The target was a bacterial carrier domain-containing protein, and the sequence used may represent only one domain of it.

Target sequence: MRWATLTSRSGDGSLTAIRLEPEAIAKALATFINATIMARGHPVQPDDDLELAGLDSMALLKILLFIEAEYGFWMPDEDLVEGNIRTARALARYVSGRRSEP

The binder was a nanobody (VHH), which started from this sequence: EVQLVESGGGLVQPGGSLRLSCAASGVTFFVLGMGWFRQAPGKGREFVATHERGFFGLRTNYADSVKGRFTISRDNAGNSVYLQMNSLRAEDTAVYYCLFEGFSPRDVDETVEYWGQGTQVTVSS

The two are predicted to dock like this:
Amino acid sequence: MRWATLTSRSGDGSLTAIRLEPEAIAKALATFINATIMARGHPVQPDDDLELAGLDSMALLKILLFIEAEYGFWMPDEDLVEGNIRTARALARYVSGRRSEP
Amino acid sequence: EVQLVESGGGLVQPGGSLRLSCAASGVTFFVLGMGWFRQAPGKGREFVATHERGFFGLRTNYADSVKGRFTISRDNAGNSVYLQMNSLRAEDTAVYYCLFEGFSPRDVDETVEYWGQGTQVTVSS
């Protein structure tokens, strides 16, 4: 019974921690963008400039809804700035940092 | 329910100033744009000024007839939009309408537009 009682009832805690790492979030974001927004276009990589890749404000809204569904919070309007949303990696750093705050 | 309430209109002398306000309530959609249009007697509705959201940038546009004289702005929460009108002229006389455009909370692929009831601006000596 030593480690079984330390495991989360809703899932494996180590899988939850991996899901919240910046690289895992960046991959999830890129996968979502490529499947839902860029379905017939050129796929984006985590460091690609999303505006230059052709994403618009509809795409931004879809990304924000994905983040809310997957990570449990709505990005405040004041945080919708270039440094946070320019790339999937930037978004991932923001999301990871938001979920890691004490 | 979304409601837009304009205020700040009135009678002013040429060269004077007015500040229009548009307060939005019940906004539950993602706002794509907000702005001002006007309609003079016997004319169609014409564009005045807008703030529009791109992916991560805010774009501001003005009609040529108002550039340098009018300034659009909004509060930090984005629930209100303003039009500062300076150096007013007789040809600025019109009913001014605010507009909010965004994506529906029920269907992110559907856009919605909301218009205010209008506020009268009269520039006369």

The site was largely helical. On the target, helices supplied L50, E51, S57 to L61, I63 to L65, D77, E78, E82, I85 and R86, and loops supplied D49, L55, D56, W74, L80 and V81. Numbering ran sequentially along each chain and followed no antibody scheme. All structures, and every verdict on whether a mutation helped, harmed or preserved binding, came from computation rather than measurement. Each candidate was made from the best design so far and compared with it.

The first candidate carried T28->R in the binder's CDR1. The starting design had no reliable pose, so T28 had no known contacts. The calculation was indifferent to the mutation, which was not kept. The complex remained unresolved with arginine in place.

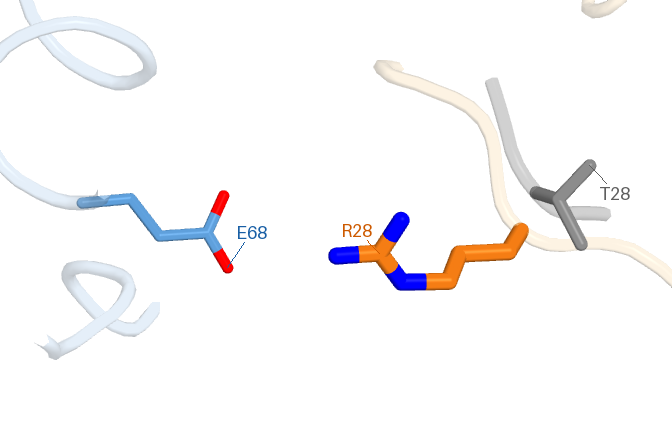
T28->R is shown near target E68, with the old side chain gray, the new one orange and target residues blue, as in all the close-ups. Only one of the repeated predictions is pictured each time, with dashes for its possible hydrogen bonds; the text goes by what most predictions agree on, which may be fewer bonds.

F30->N replaced a CDR1 aromatic ring, likewise without assignable partners, with a small amide. It was disfavored by the calculation. No trustworthy pose emerged, so any loss of hydrophobic contact remained conjecture.

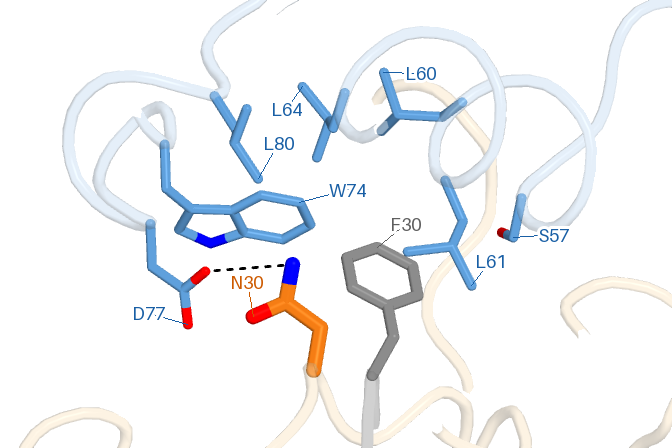
F30->N is shown with target residues including L60, L61, L64 and L80.

The next candidate combined L32->S in CDR1, F55->E in CDR2 and V108->I in CDR3, none at a position with established contacts. The calculation disfavored the set. The binder still could not be placed, and no single mutation could be blamed.

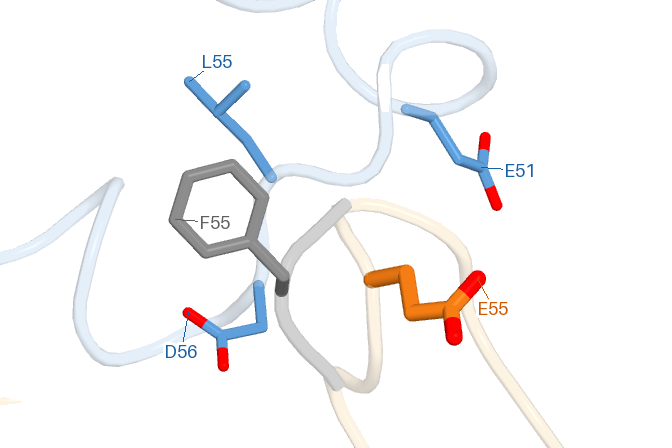
F55->E is shown with target E51, L55 and D56, the old binder laid onto the new pose.

F30->Y added a hydroxyl to the CDR1 ring, whose partners were still unknown. This too was disfavored, and again the pose was uncertain. Both replacements at this position were more polar than phenylalanine, which hinted at a preference for a plain hydrocarbon ring.

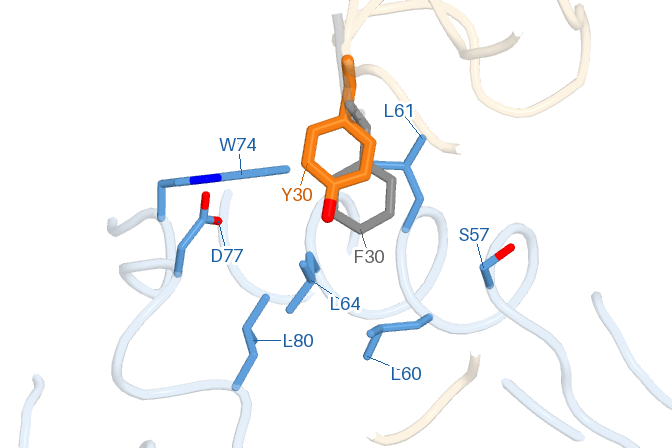
F30->Y is shown with target residues including L60, L61, L64 and W74.

F103->Y made the same chemical change in CDR3, at another ring with no defined contacts. The calculation favored it, and it became the best design so far. A credible pose now appeared, with Y103 lying against target S57, M58 and L61 and forming hydrogen bonds to S57 and the backbone of M58. Tyrosine probably suited this mixed surface because it could cover nonpolar atoms while making directional polar contacts.

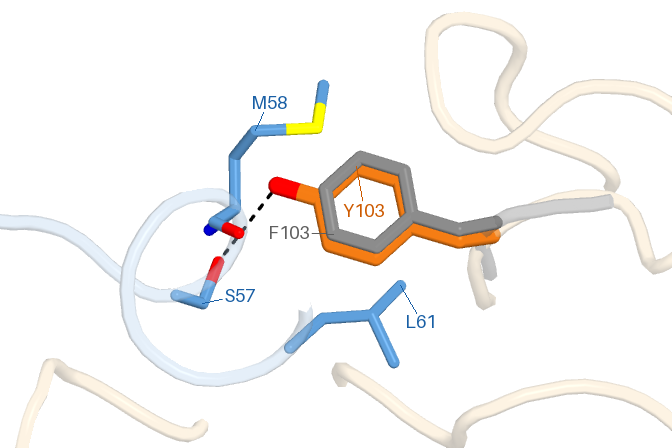
F103->Y is shown with target S57, M58 and L61.

G54->S and G57->S in CDR2 came together with V108->P in CDR3. Binder G54 had grazed target S57, G57 had grazed target L80, and V108 had rested on target L61. The candidate was strongly favored, and all three mutations were carried forward. Binder S54 made a backbone-to-backbone hydrogen bond with target S57, binder S57 bonded to target E51 through both backbone and side chain, and P108 stayed on L61.

Neighboring binder residues gained contacts as well: R53 bonded to the backbone of target L80, the backbone of F55 bonded to target E51, and F56 met target D49. Y103 lost its bond to the M58 backbone. Replacing glycines and introducing proline both restrict a chain's motion, so the loops may have settled into a better-fitting shape, although the credit could not be divided.

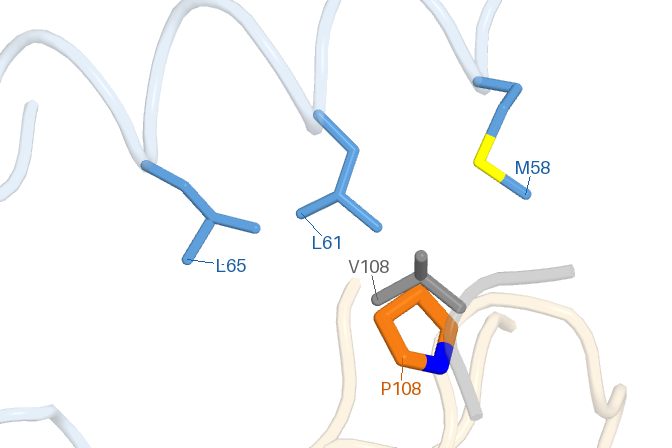
V108->P is shown with target M58, L61 and L65.

F55->R altered a CDR2 ring that had nestled among target L50, E51, L55, L60, I63 and I85, with its backbone bonded to E51. The calculation disfavored the exchange. Arginine touched only target E51 and D56, and despite some new packing by its neighbors, the backbone bonds of binder S54 and F56 were lost. Proximity to acidic residues apparently could not compensate for vacating a hydrophobic pocket.

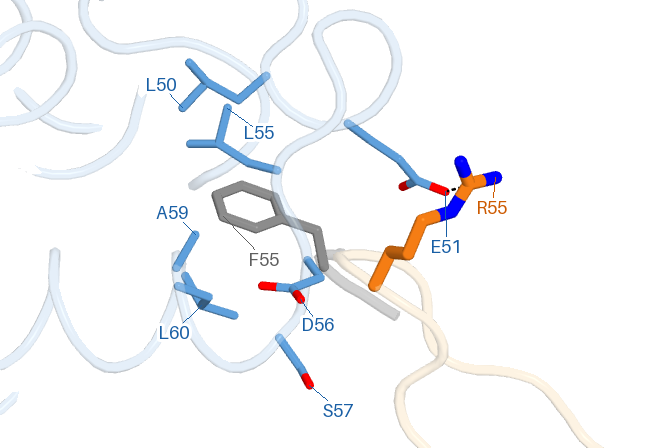
F55->R is shown with target residues including L50, E51, L55, D56 and L60.

R53->P changed the CDR2 arginine that lay against target L80 and bonded to its backbone. It was heavily disfavored, and the model no longer gave a dependable pose. Proline could not donate that hydrogen bond and may also have distorted the loop.

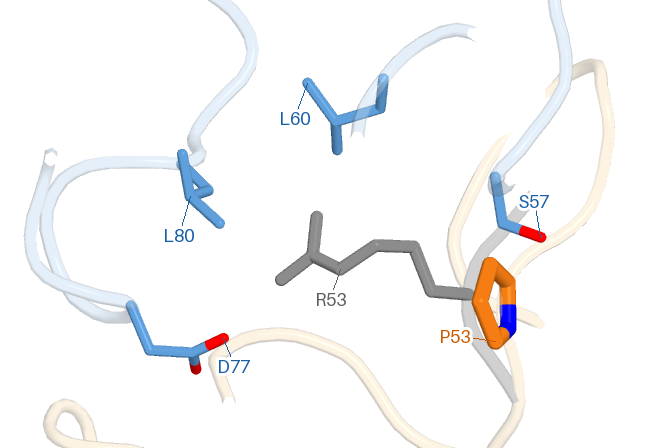
R53->P is shown with target S57, L60, D77 and L80, the variant laid onto the earlier design's pose.

L32->I exchanged a CDR1 leucine, in only glancing contact with target S57, for its isomer. The calculation strongly favored this candidate, making it the best design so far. I32 sat more fully against target S57. That modest gain hardly explained so large an effect, though branching nearer the backbone may have helped to shape the loop.

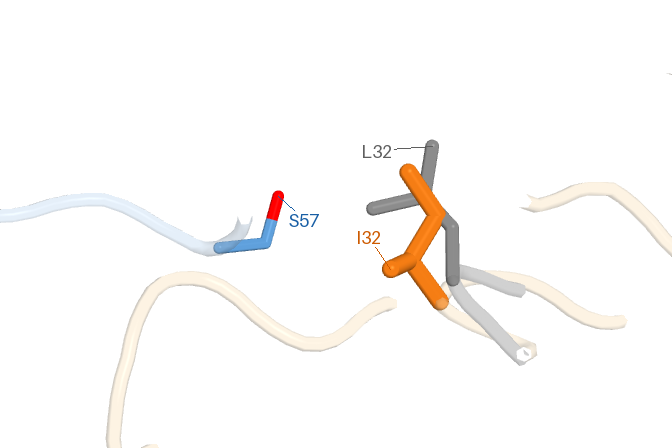
L32->I is shown with target S57.

E110->R reversed the charge of a CDR3 residue that had no lasting contact with the target. The calculation registered essentially no change, and glutamate was retained. Arginine found no steady partner either, so the charge here probably lay too far from the target to matter.

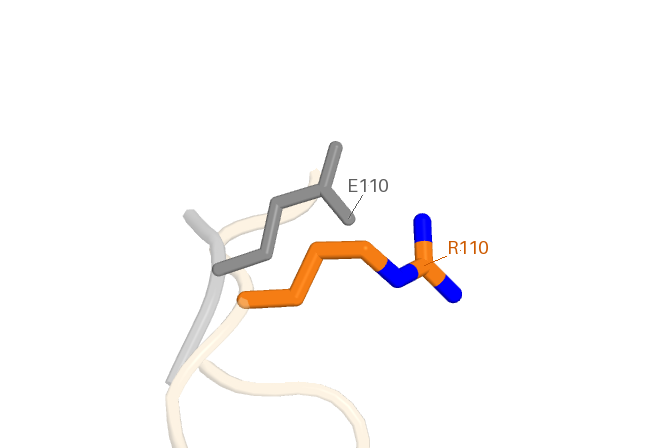
E110->R is shown with no target residue close enough to be drawn.

Y103->V shortened the CDR3 residue that covered target S57, M58 and L61 and, in the current model, bonded to both S57 and the M58 backbone. The mutation was disfavored by the calculation. Valine still reached M58 and L61 but lost S57 and both hydrogen bonds, suggesting that nonpolar contact did only part of tyrosine's job.

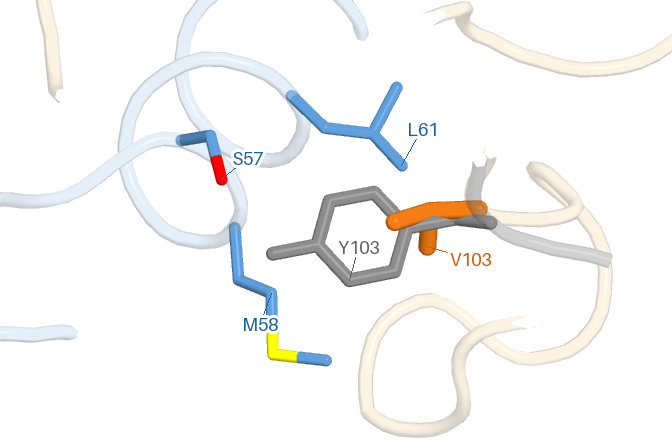
Y103->V is shown with target S57, M58 and L61.

Another candidate joined T28->R, F56->G and T111->S. Binder T28 and T111 had no persistent contacts, whereas F56 spread across target D49, E51, E82, I85 and R86 and bonded to E51 through its backbone. The calculation came down heavily against the combination. G56 kept only the backbone bond, and R28 and S111 remained unengaged. Binder P108 gained contact with target L65, but R53 lost a salt bridge it had by then formed with target D77, and F55 lost its bond to E51. Removal of the broad ring was the likeliest cause, though it was never tested alone.

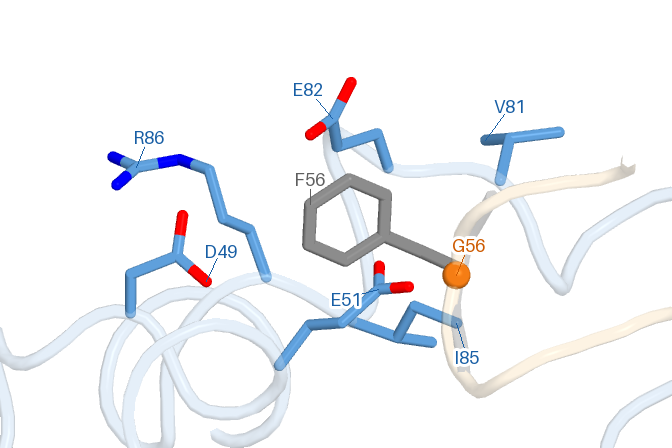
F56->G is shown with target D49, E51, V81, E82, I85 and R86.

Y103->N put a small polar group in place of the ring that packed against target S57, M58 and L61 and bonded to the first two. It was disfavored. Asparagine merely brushed L61 and made neither hydrogen bond. Considered alongside phenylalanine and valine, it suggested that this position needed both an aromatic ring's reach and a polar tip.

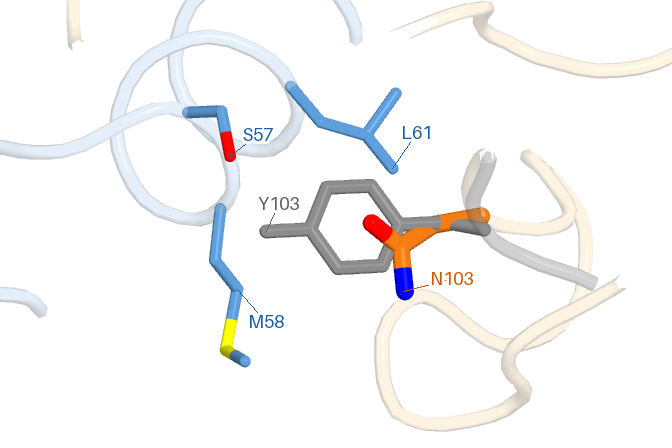
Y103->N is shown with target S57, M58 and L61.

R53->K kept the positive charge of the binder residue that paired with target D77, lay against L80 and bonded to its backbone. The calculation disfavored lysine, which lost all of these contacts and only skimmed target S57 and L60. The salt bridge from binder framework residue R74 to D77 disappeared too. Charge alone seemed insufficient, perhaps because arginine's flat guanidinium group could donate hydrogen bonds to several partners at once.

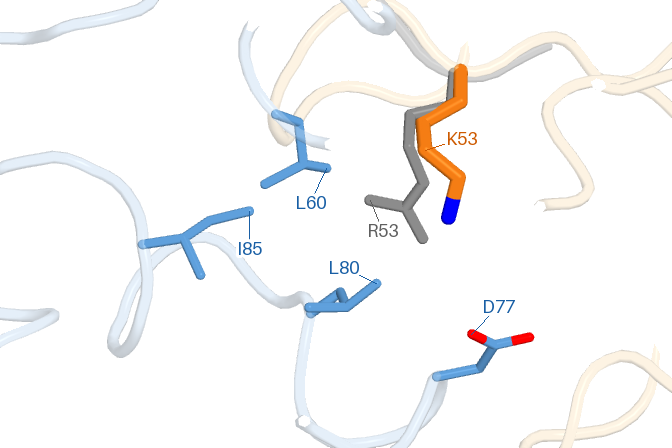
R53->K is shown with target L60, D77, L80 and I85.

F55->N placed an amide where the binder's ring had filled the pocket lined by target L50, L55, L60, I63 and I85, beside E51. This candidate was strongly disfavored. Like arginine, asparagine contacted only target E51 and D56. Some packing appeared elsewhere, including binder F30 on target W74, but I32 and S54 lost their contacts with target S57, and R53 lost its salt bridge. The ring therefore seemed to hold the surrounding interface in position.

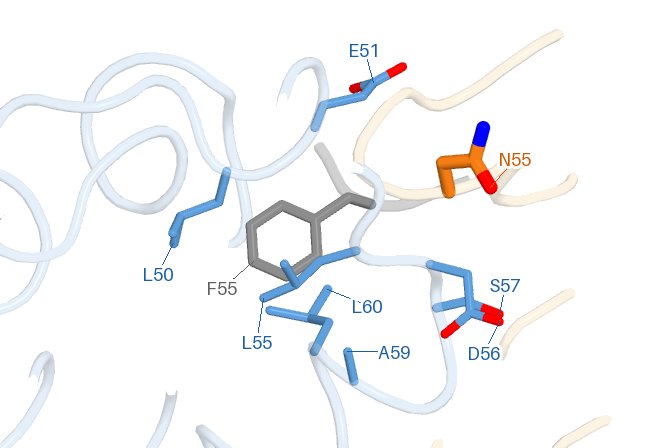
F55->N is shown with target residues including L50, E51, L55, D56 and L60.

R53->F substituted an aromatic ring for the arginine that engaged target D77 and L80. The calculation disfavored it by a wide margin and could not place the binder with confidence. Phenylalanine offered bulk but neither charge nor a side-chain hydrogen-bond donor, and its result, like those of proline and lysine, fitted a specific need for arginine.

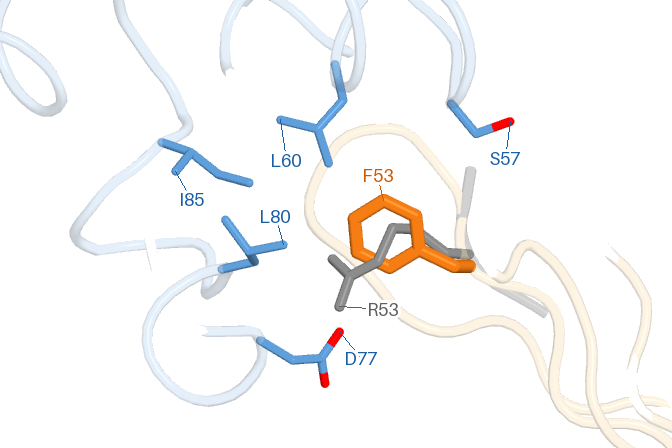
R53->F is shown with target S57, L60, D77, L80 and I85.

F55->I offered an aliphatic side chain to the pocket where the binder's phenylalanine touched target L50, E51, L55, L60, I63 and I85. It was sharply disfavored, and no reliable pose remained. Hydrophobicity was apparently not enough, and the pocket probably required the length and flat shape of the ring.

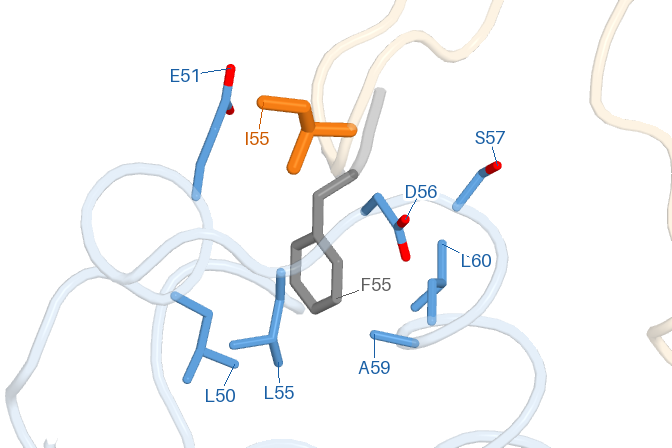
F55->I is shown with target residues including L50, L55 and L60.

P105->L changed a CDR3 proline that had no steady contact with the target. Favored by the calculation, the mutation was kept. Leucine lightly touched target L61 and W74. It may have extended the hydrophobic edge of the interface or relaxed the loop, but such faint contacts did not settle the reason.

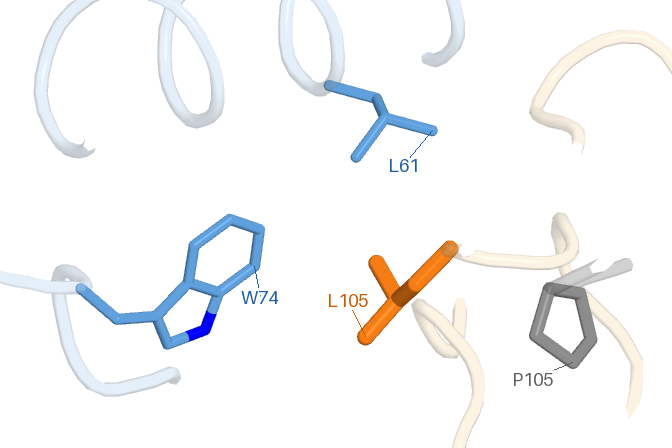
P105->L is shown with target L61 and W74.

This candidate was the best design overall, carrying L32->I, G54->S, G57->S, F103->Y, P105->L and V108->P. The calculation favored it greatly over the start and predicted its interface with confidence.

Final sequence: EVQLVESGGGLVQPGGSLRLSCAASGVTFFVIGMGWFRQAPGKGREFVATHERSFFSLRTNYADSVKGRFTISRDNAGNSVYLQMNSLRAEDTAVYYCLFEGYSLRDPDETVEYWGQGTQVTVSS

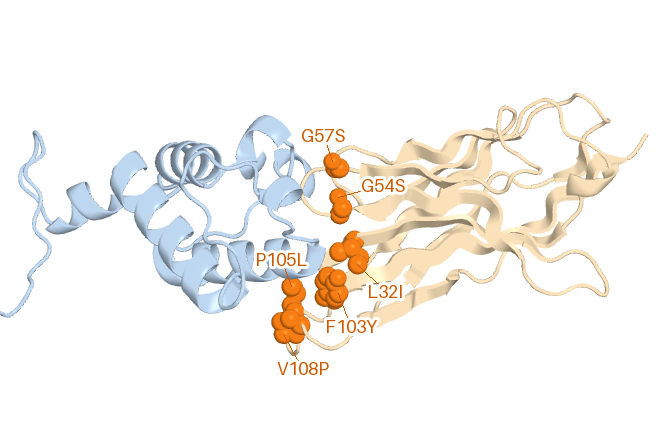
The whole final complex is shown with the target pale blue, the binder pale orange and the side chains that differ from the start as orange spheres.

Against this target, the predictions favored a binder anchored by CDR2. Phenylalanine at binder position 55 filled the pocket of target L50, L55, L60, I63 and I85, while F56 covered the adjoining surface from D49 to R86. Arginine at 53 engaged target D77 and the L80 backbone, with framework R74 also pairing with D77. Serines at binder positions 54 and 57, favored as a group with P108, hydrogen-bonded to target E51, and the backbone of S54 bonded to target S57.

Around this core, the predictions favored binder F30 against target L60, L61, L64 and L80, isoleucine at 32 against target S57, tyrosine at 103 for combined packing and hydrogen bonding, and leucine at 105 near target L61 and W74. Arginine at binder position 28 or 110 brought no predicted benefit. The changes to avoid, by these predictions, were more polar residues at 30, small side chains at 103, charged, polar or branched aliphatic replacements at 55, probably the loss of the ring at 56, and the replacement of R53, even by lysine.